# Minibinder mutations against a RelE/ParE family toxin

The target is a type II toxin-antitoxin system RelE/ParE family toxin from Chloroflexota.

Target sequence: MRYRLSYTEEARRAIPDLPGNYRQRIRHEIAALANNPRPAHAERLRETPGCSNPPDRYKITLDRWRLIYRVIEDEQTVRIIRIRIKHGPEAYEGLED

Starting binder sequence: GELEELKRELEKLIKEFQNLLGEDDDEAIHVVKEAVETKQDAKSLKKIIRALRHFLKNPDEDPEDLIEYLQRFMQ

Folding the sequences together gives this model.
Amino acid sequence: MRYRLSYTEEARRAIPDLPGNYRQRIRHEIAALANNPRPAHAERLRETPGCSNPPDRYKITLDRWRLIYRVIEDEQTVRIIRIRIKHGPEAYEGLED
Amino acid sequence: GELEELKRELEKLIKEFQNLLGEDDDEAIHVVKEAVETKQDAKSLKKIIRALRHFLKNPDEDPEDLIEYLQRFMQ
């Protein structure tokens, strides 16, 4: 079964700005999701009680970049939400009081 | 006084944070609110404000970094 691909405005803007090798790798990951929306290397994001975030969200990690998406089964759609960049919590520890 | 002003600024920043995340992840919003409720002194609230401002200036950053920082902060 093939899934449609949908992009948020944020994701649509972010992907072209990735460094060339990561842009190609991210586009490859996204294309593969249309045929397999839940690959073994995708991590399912928690649904936290009391939070209103959408269900069935996933993260694919490429070094410091994270591809965030959700699967909307009743629409057979993979929705590409955002590219996150992880720097570590140390980025916050140097902020002055 | 100062605490009231800091809490007012935090309410503003939390709304900006929620808008930025959109469909992404509101676990970070929950952790921020918990940190504010846990830490009521001006010094702690200023640190939370600075952390939120940092994230808002770096909108592509993974909120896991902020979550990890705040969880250590609340310990």
């Amino acid at each position: 079964m093939r899934y449609r691909l949908s992009y948020t405005e944020e994701a649509r803007r972010a992907i072209p700005d990735l460094p060339g090798n990561y842009r190609q790798r991210i586009r490859h990951e996204i294309a593969a999701l249309a045929n397999n929306p839940r690959p073994a290397h995708a991590e399912r994001l928690r649904e936290t009680p009391g939070c209103s975030n959408p269900p069935d969200r996933y993260k694919i990690t490429l070094d410091r970049w994270r591809l965030i998406y959700r699967v909307i089964e009743d629409e057979q759609t993979v929705r590409i939400i955002r590219i996150r960049i992880k720097h570590g919590p140390e980025a916050y520890e140097g902020l002055e009081d | 006084g100062e605490l009231e002003e800091l809490k007012r600024e935090l309410e503003k920043l939390i709304k900006e944070f929620q808008n930025l995340l959109g469909e992404d992840d509101d676990e970070a919003i929950h952790v921020v609110k918990e940190a504010v409720e846990t830490k009521q002194d001006a010094k702690s609230l200023k640190k939370i404000i600075r952390a939120l401002r940092h994230f808002l200036k770096n909108p592509d950053e993974d909120p896991e970094d902020l979550i990890e920082y705040l969880q250590r902060f609340m310990q």

All structures and binding effects described here are computed, not measured.

## Trial 1: proline 59 to glutamate

Binder Pro59 sits in the loop between helices 3 and 4, its backbone hydrogen-bonded to target Arg82. With glutamate in its place, predicted binding rises sharply, and this variant becomes the current lead.

Glu59 forms a salt bridge with target Arg57 and hydrogen bonds with Thr48. The binder also repositions: its Leu20 and Phe55 meet target Arg46 and Tyr92, respectively, while its Glu23 and Asp24 lose their salt bridges. The gain may owe as much to this rearrangement as to the added charge.

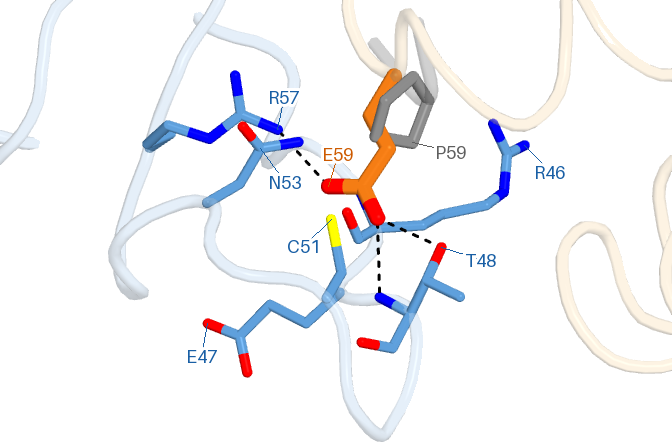
Proline 59 to glutamate near target Arg46, Thr48 and Arg57, with the old side chain gray, the new one orange and target residues blue. These views use one predicted model apiece and draw its polar contacts as dashes; only those that persist from model to model count as bonds in the text.

## Trial 2: aspartates 60 and 62 to tyrosine

In the same binder loop, Asp60 pairs with target Arg82 and Arg84, and Asp62 with target Lys59, Arg66 and Arg84. Given two tyrosines, the model expects greatly diminished binding.

No reliable complex emerges. Bulky neutral rings probably suit this basic surface poorly, although the two effects cannot be separated.

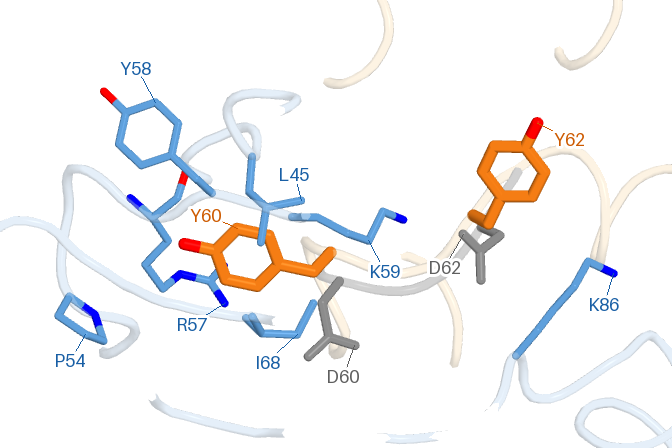
Aspartates 60 and 62 to tyrosine, with target Arg57, Lys59 and Ile68.

## Trial 3: glutamate 61 to phenylalanine, aspartate 65 to glutamate

Binder Glu61, in the loop, hydrogen-bonds to target His87 and Tyr92. Binder Asp65, in helix 4, engages target Lys86 and the Gly88 backbone. Predicted binding by the double variant trails the current lead badly.

Its placement is uncertain. Phenylalanine cannot make the side-chain hydrogen bonds, and glutamate may overreach at 65; either could be responsible.

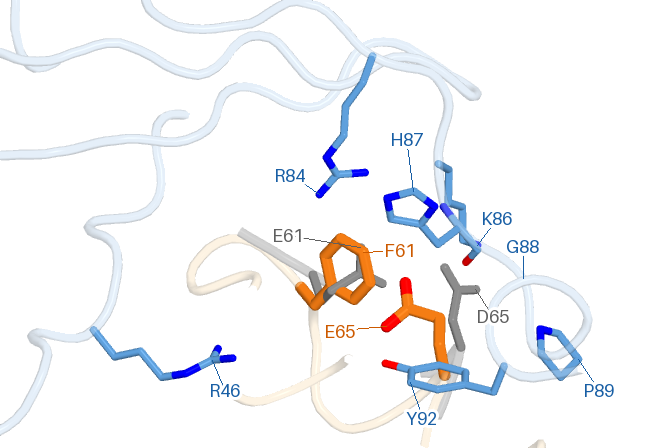
Glutamate 61 to phenylalanine and aspartate 65 to glutamate, near target Lys86, His87, Gly88 and Tyr92.

## Trial 4: phenylalanine 55 to valine, glutamate 59 to histidine

Binder Phe55, in helix 3, rests against target Tyr92, while binder Glu59 holds target Thr48 and Arg57. In the calculation, this pair of mutations appears to compromise binding.

Val55 hardly reaches the tyrosine, and the binder shifts so that the His59 backbone bonds to target Arg82. Lost aromatic packing and lost polar contacts are both plausible causes.

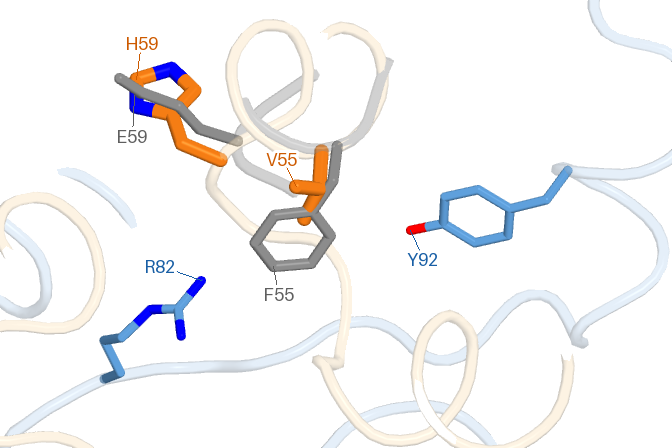
Phenylalanine 55 to valine and glutamate 59 to histidine, with target Arg82 and Tyr92.

## Trial 5: aspartate 65 to lysine

Binder Asp65 forms a salt bridge with target Lys86 and accepts a hydrogen bond from the Gly88 backbone. After the change to lysine, the binder is expected to lose much of its affinity relative to the current lead.

The model finds no convincing arrangement. Lysine cannot accept that hydrogen bond and probably repels target Lys86.

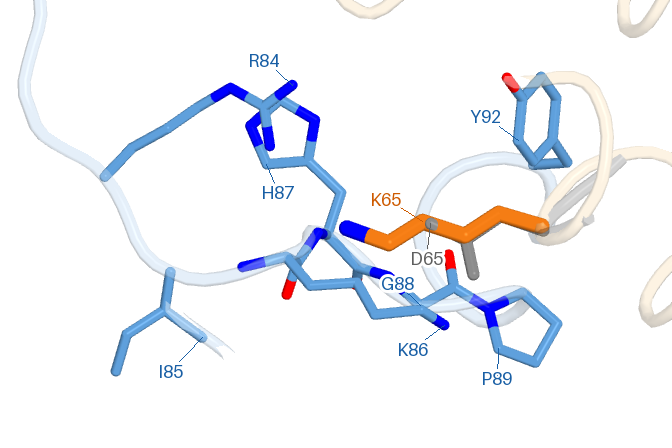
Aspartate 65 to lysine beside target Lys86, His87 and Gly88.

## Trial 6: arginine 72 to lysine

Binder Arg72, in helix 4, pairs with target Glu90. The predicted effect of lysine is roughly neutral, and the mutation is not kept.

Lys72 gives up the salt bridge and only grazes target Pro89, suggesting that this peripheral ion pair contributes little.

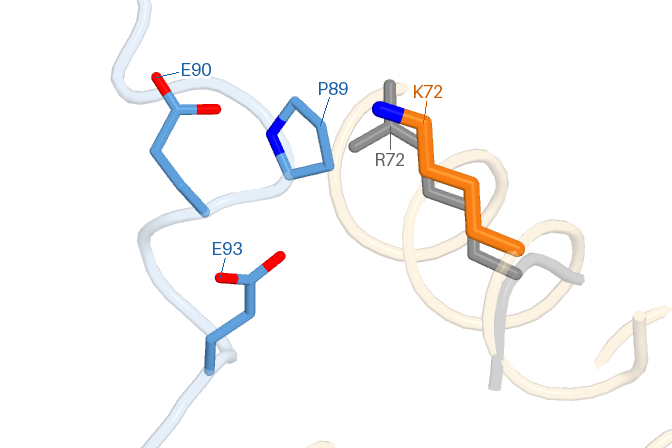
Arginine 72 to lysine near target Pro89, Glu90 and Glu93.

## Trial 7: glutamate 59 to glycine, aspartate 60 to glutamate

Binder Glu59 contacts target Thr48 and Arg57, while binder Asp60 lies against target Ile68 and pairs with Arg82 and Arg84. With both mutations in place, modelled binding falls steeply.

No dependable structure results. Glycine removes a side chain and may loosen the loop, but this trial alone cannot distinguish that from the lengthening at 60.

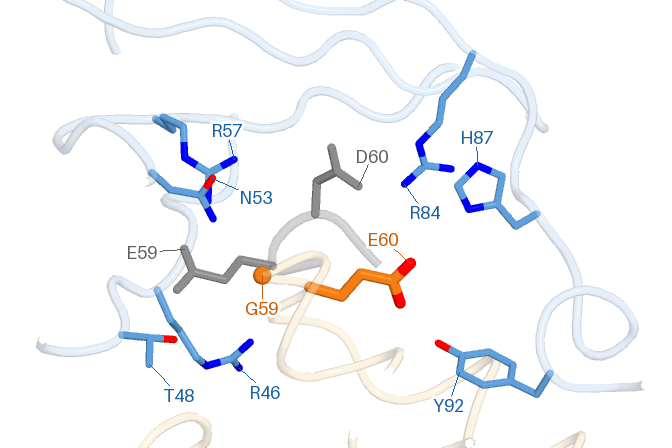
Glutamate 59 to glycine and aspartate 60 to glutamate, near target Thr48, Arg57 and Arg84.

## Trial 8: arginine 50 to proline

Binder Arg50, in helix 3, lies along target Leu95, Glu96 and Asp97, forming a salt bridge with the last. Given proline, the model expects essentially unaltered binding, and the current lead stays.

Pro50 still touches target Leu95 and Glu96. The ion pair with the target's probably mobile terminus seems dispensable.

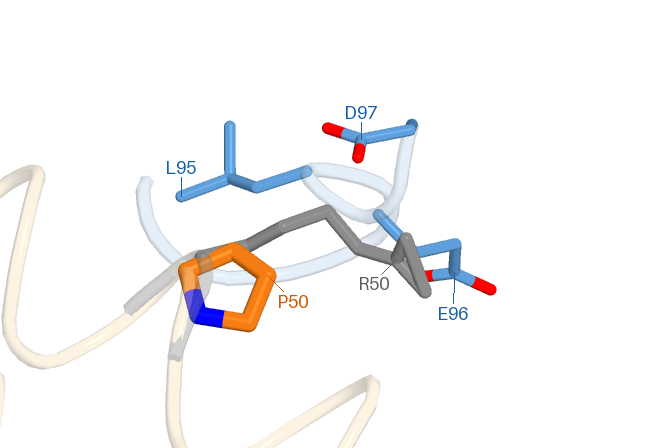
Arginine 50 to proline beside target Leu95, Glu96 and Asp97.

## Trial 9: aspartate 60 to glutamate

Binder Asp60, which pairs with target Arg82 and Arg84, now changes alone. Predicted binding by the glutamate variant surpasses that of the current lead, which it replaces.

Glu60 keeps both salt bridges and adds one to target Arg57, although binder Asp62 lets go of target Arg84. The extra methylene probably fits the carboxylate better among the arginines. This result also points to glycine as the liability in trial 7.

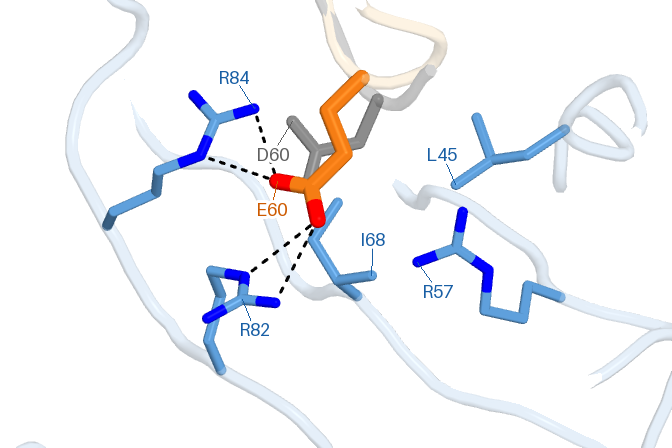
Aspartate 60 to glutamate among target Arg57, Ile68, Arg82 and Arg84.

## Trial 10: glutamate 60 to glutamine, leucine 66 to methionine

Binder Glu60 occupies the target's arginine cluster, and binder Leu66, in helix 4, leans on target Tyr92. In the calculation, these mutations appear to compromise binding severely.

The complex is poorly defined. Glutamine preserves length but not charge, a likely cause, though methionine may contribute.

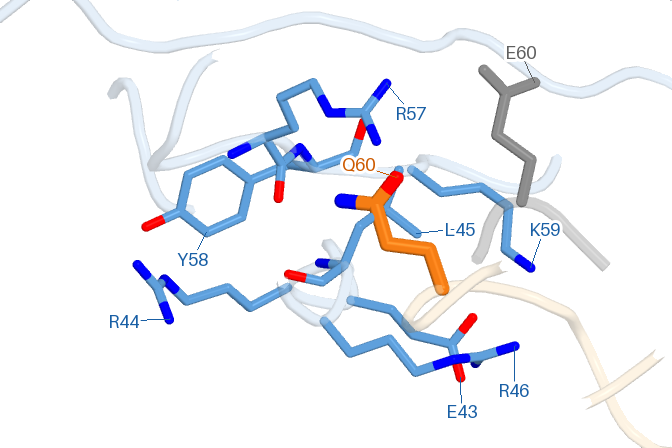
Glutamate 60 to glutamine, from the double variant, near target Leu45, Arg57 and Lys59.

## Trial 11: glutamate 59 to asparagine

Binder Glu59 now touches target Arg46, hydrogen-bonds to Thr48 and Asn53, and pairs with Arg57. After the change to asparagine, the binder shows a large predicted loss in affinity.

The model cannot place it with confidence. The shorter, neutral amide presumably loses these polar contacts without offering anything in return.

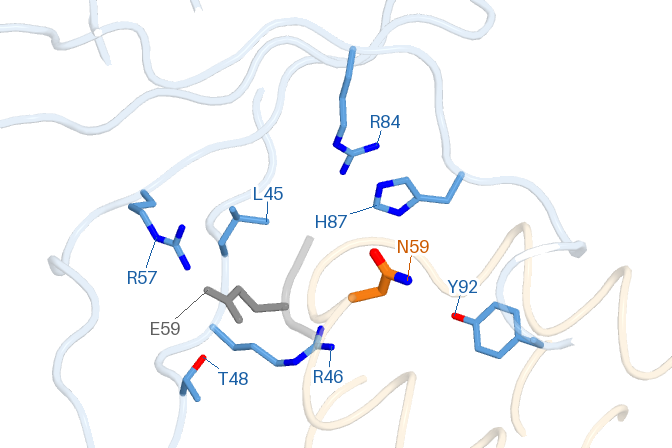
Glutamate 59 to asparagine near target Arg46, Thr48 and Arg57.

## Trial 12: glutamate 59 to arginine

The same binder glutamate, lying by target Arg46 and Arg57, becomes arginine. The computed effect is strongly unfavorable for binding.

The binder moves, leaving Arg59 just brushing target Glu10, and binder Leu20, Phe55 and Asn58 all lose target Arg46. Repulsion from the target's arginines is a reasonable explanation.

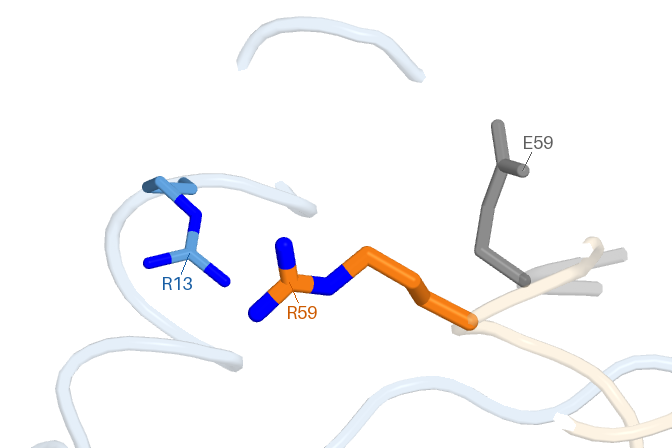
Glutamate 59 to arginine, with target Arg13.

## Trial 13: glutamate 61 to aspartate

Binder Glu61 hydrogen-bonds to target His87 and Tyr92 and also lies against the histidine. With aspartate in place, predicted binding falls.

Asp61 retains both hydrogen bonds but loses the packing, suggesting that length matters even when charge is preserved.

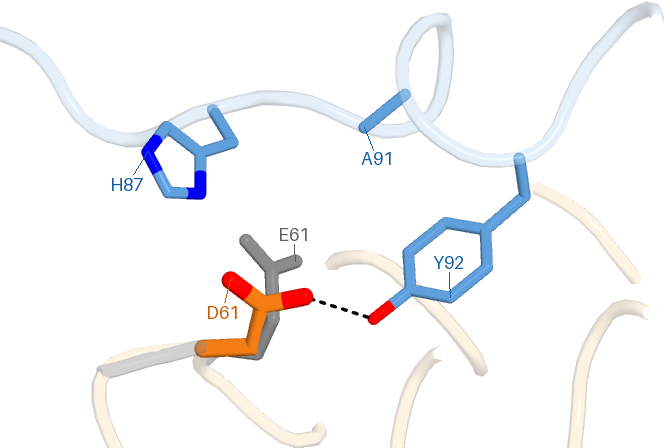
Glutamate 61 to aspartate beside target His87 and Tyr92.

## Trial 14: glutamate 61 to asparagine

Binder Glu61, the partner of target His87 and Tyr92, next becomes a neutral amide. Given asparagine, the model expects greatly diminished binding.

Asn61 makes only glancing contacts, and the binder slips away from target Arg46. Since the similarly sized aspartate costs less, the negative charge probably matters too.

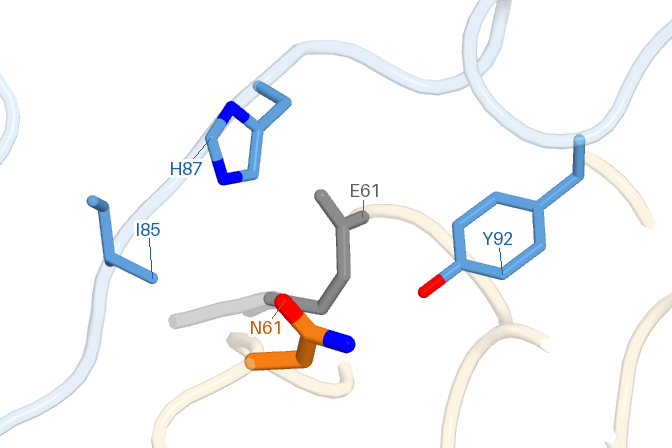
Glutamate 61 to asparagine near target Ile85, His87 and Tyr92.

## Trial 15: glutamate 60 to tryptophan

Binder Glu60 pairs with target Arg57, Arg82 and Arg84. Predicted binding by the tryptophan variant falls far short of the current lead.

No credible complex forms in the model. As with the tyrosine and glutamine variants, the missing carboxylate is a likely cause, perhaps compounded here by bulk.

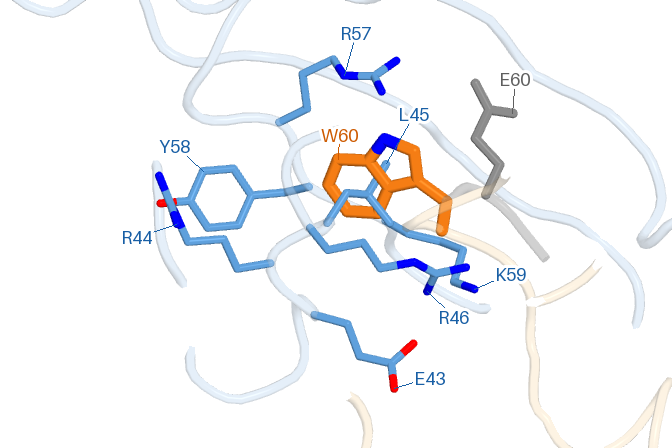
Glutamate 60 to tryptophan near target Leu45, Arg57 and Lys59.

## Trial 16: alanine 51 to proline

Binder Ala51, in helix 3, only skims target Tyr92 and Leu95. In the calculation, proline appears to weaken binding drastically.

The binder's position becomes uncertain, which such light contacts do not explain. Proline may distort the helix carrying binder His54 and Phe55, although it is tolerated one residue earlier.

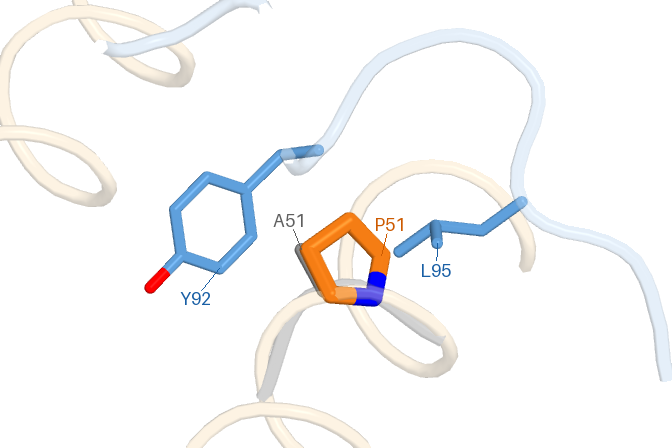
Alanine 51 to proline beside target Tyr92 and Leu95.

## Trial 17: glutamate 59 to proline, aspartate 62 to glutamate

Binder Glu59 contacts target Arg46, Thr48, Asn53 and Arg57, while binder Asp62 pairs with target Lys59 and Arg66. After both mutations, the binder shows a predicted gain in affinity and becomes the current lead.

Pro59 nestles against target Arg46 and Thr48. Glu62 keeps both salt bridges and adds packing against target Lys59, and the backbone of binder Glu61 gains a hydrogen bond to target Arg46. Proline may brace the loop while glutamate improves its reach, but neither can be credited separately.

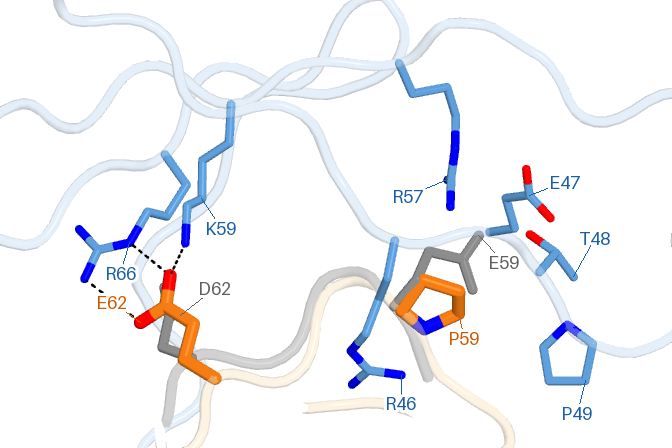
Glutamate 59 to proline and aspartate 62 to glutamate, with target Arg46, Thr48, Lys59 and Arg66.

## The final design

The variant from trial 17 is the best overall, with a confidently modelled interface and far better predicted binding than the start. Because Pro59 is restored, its only net mutations are aspartates 60 and 62 to glutamate.

Final binder sequence: GELEELKRELEKLIKEFQNLLGEDDDEAIHVVKEAVETKQDAKSLKKIIRALRHFLKNPEEEPEDLIEYLQRFMQ

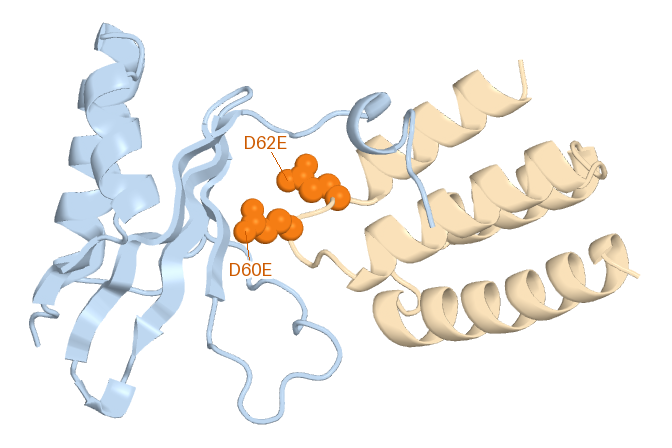
The final complex, with the target pale blue, the binder pale orange and side chains that differ from the start as orange spheres.

## What this target wants

The predictions favor an acidic binder loop laid across the target's basic strands. Glutamate is preferred at 60, facing target Arg82 and Arg84, and at 61, facing target His87 and Tyr92. Both aspartate and glutamate at 62 reach target Lys59 and Arg66, while binder Asp65 suits target Lys86 and the Gly88 backbone. Position 59 accommodates glutamate, or proline alongside glutamates at 60 and 62.

Around this loop, binder His54, Phe55, Leu66 and Tyr69 pack around target Tyr92, and binder Leu20, Phe55 and Asn58 hold target Arg46, though none was tested alone. The salt bridges from binder positions 50 and 72 appear optional.

The predictions disfavor neutral or aromatic replacements for the acids at 60 to 62, a shorter side chain at 61, positive charge at 59 or 65, glycine or asparagine at 59, and proline at 51.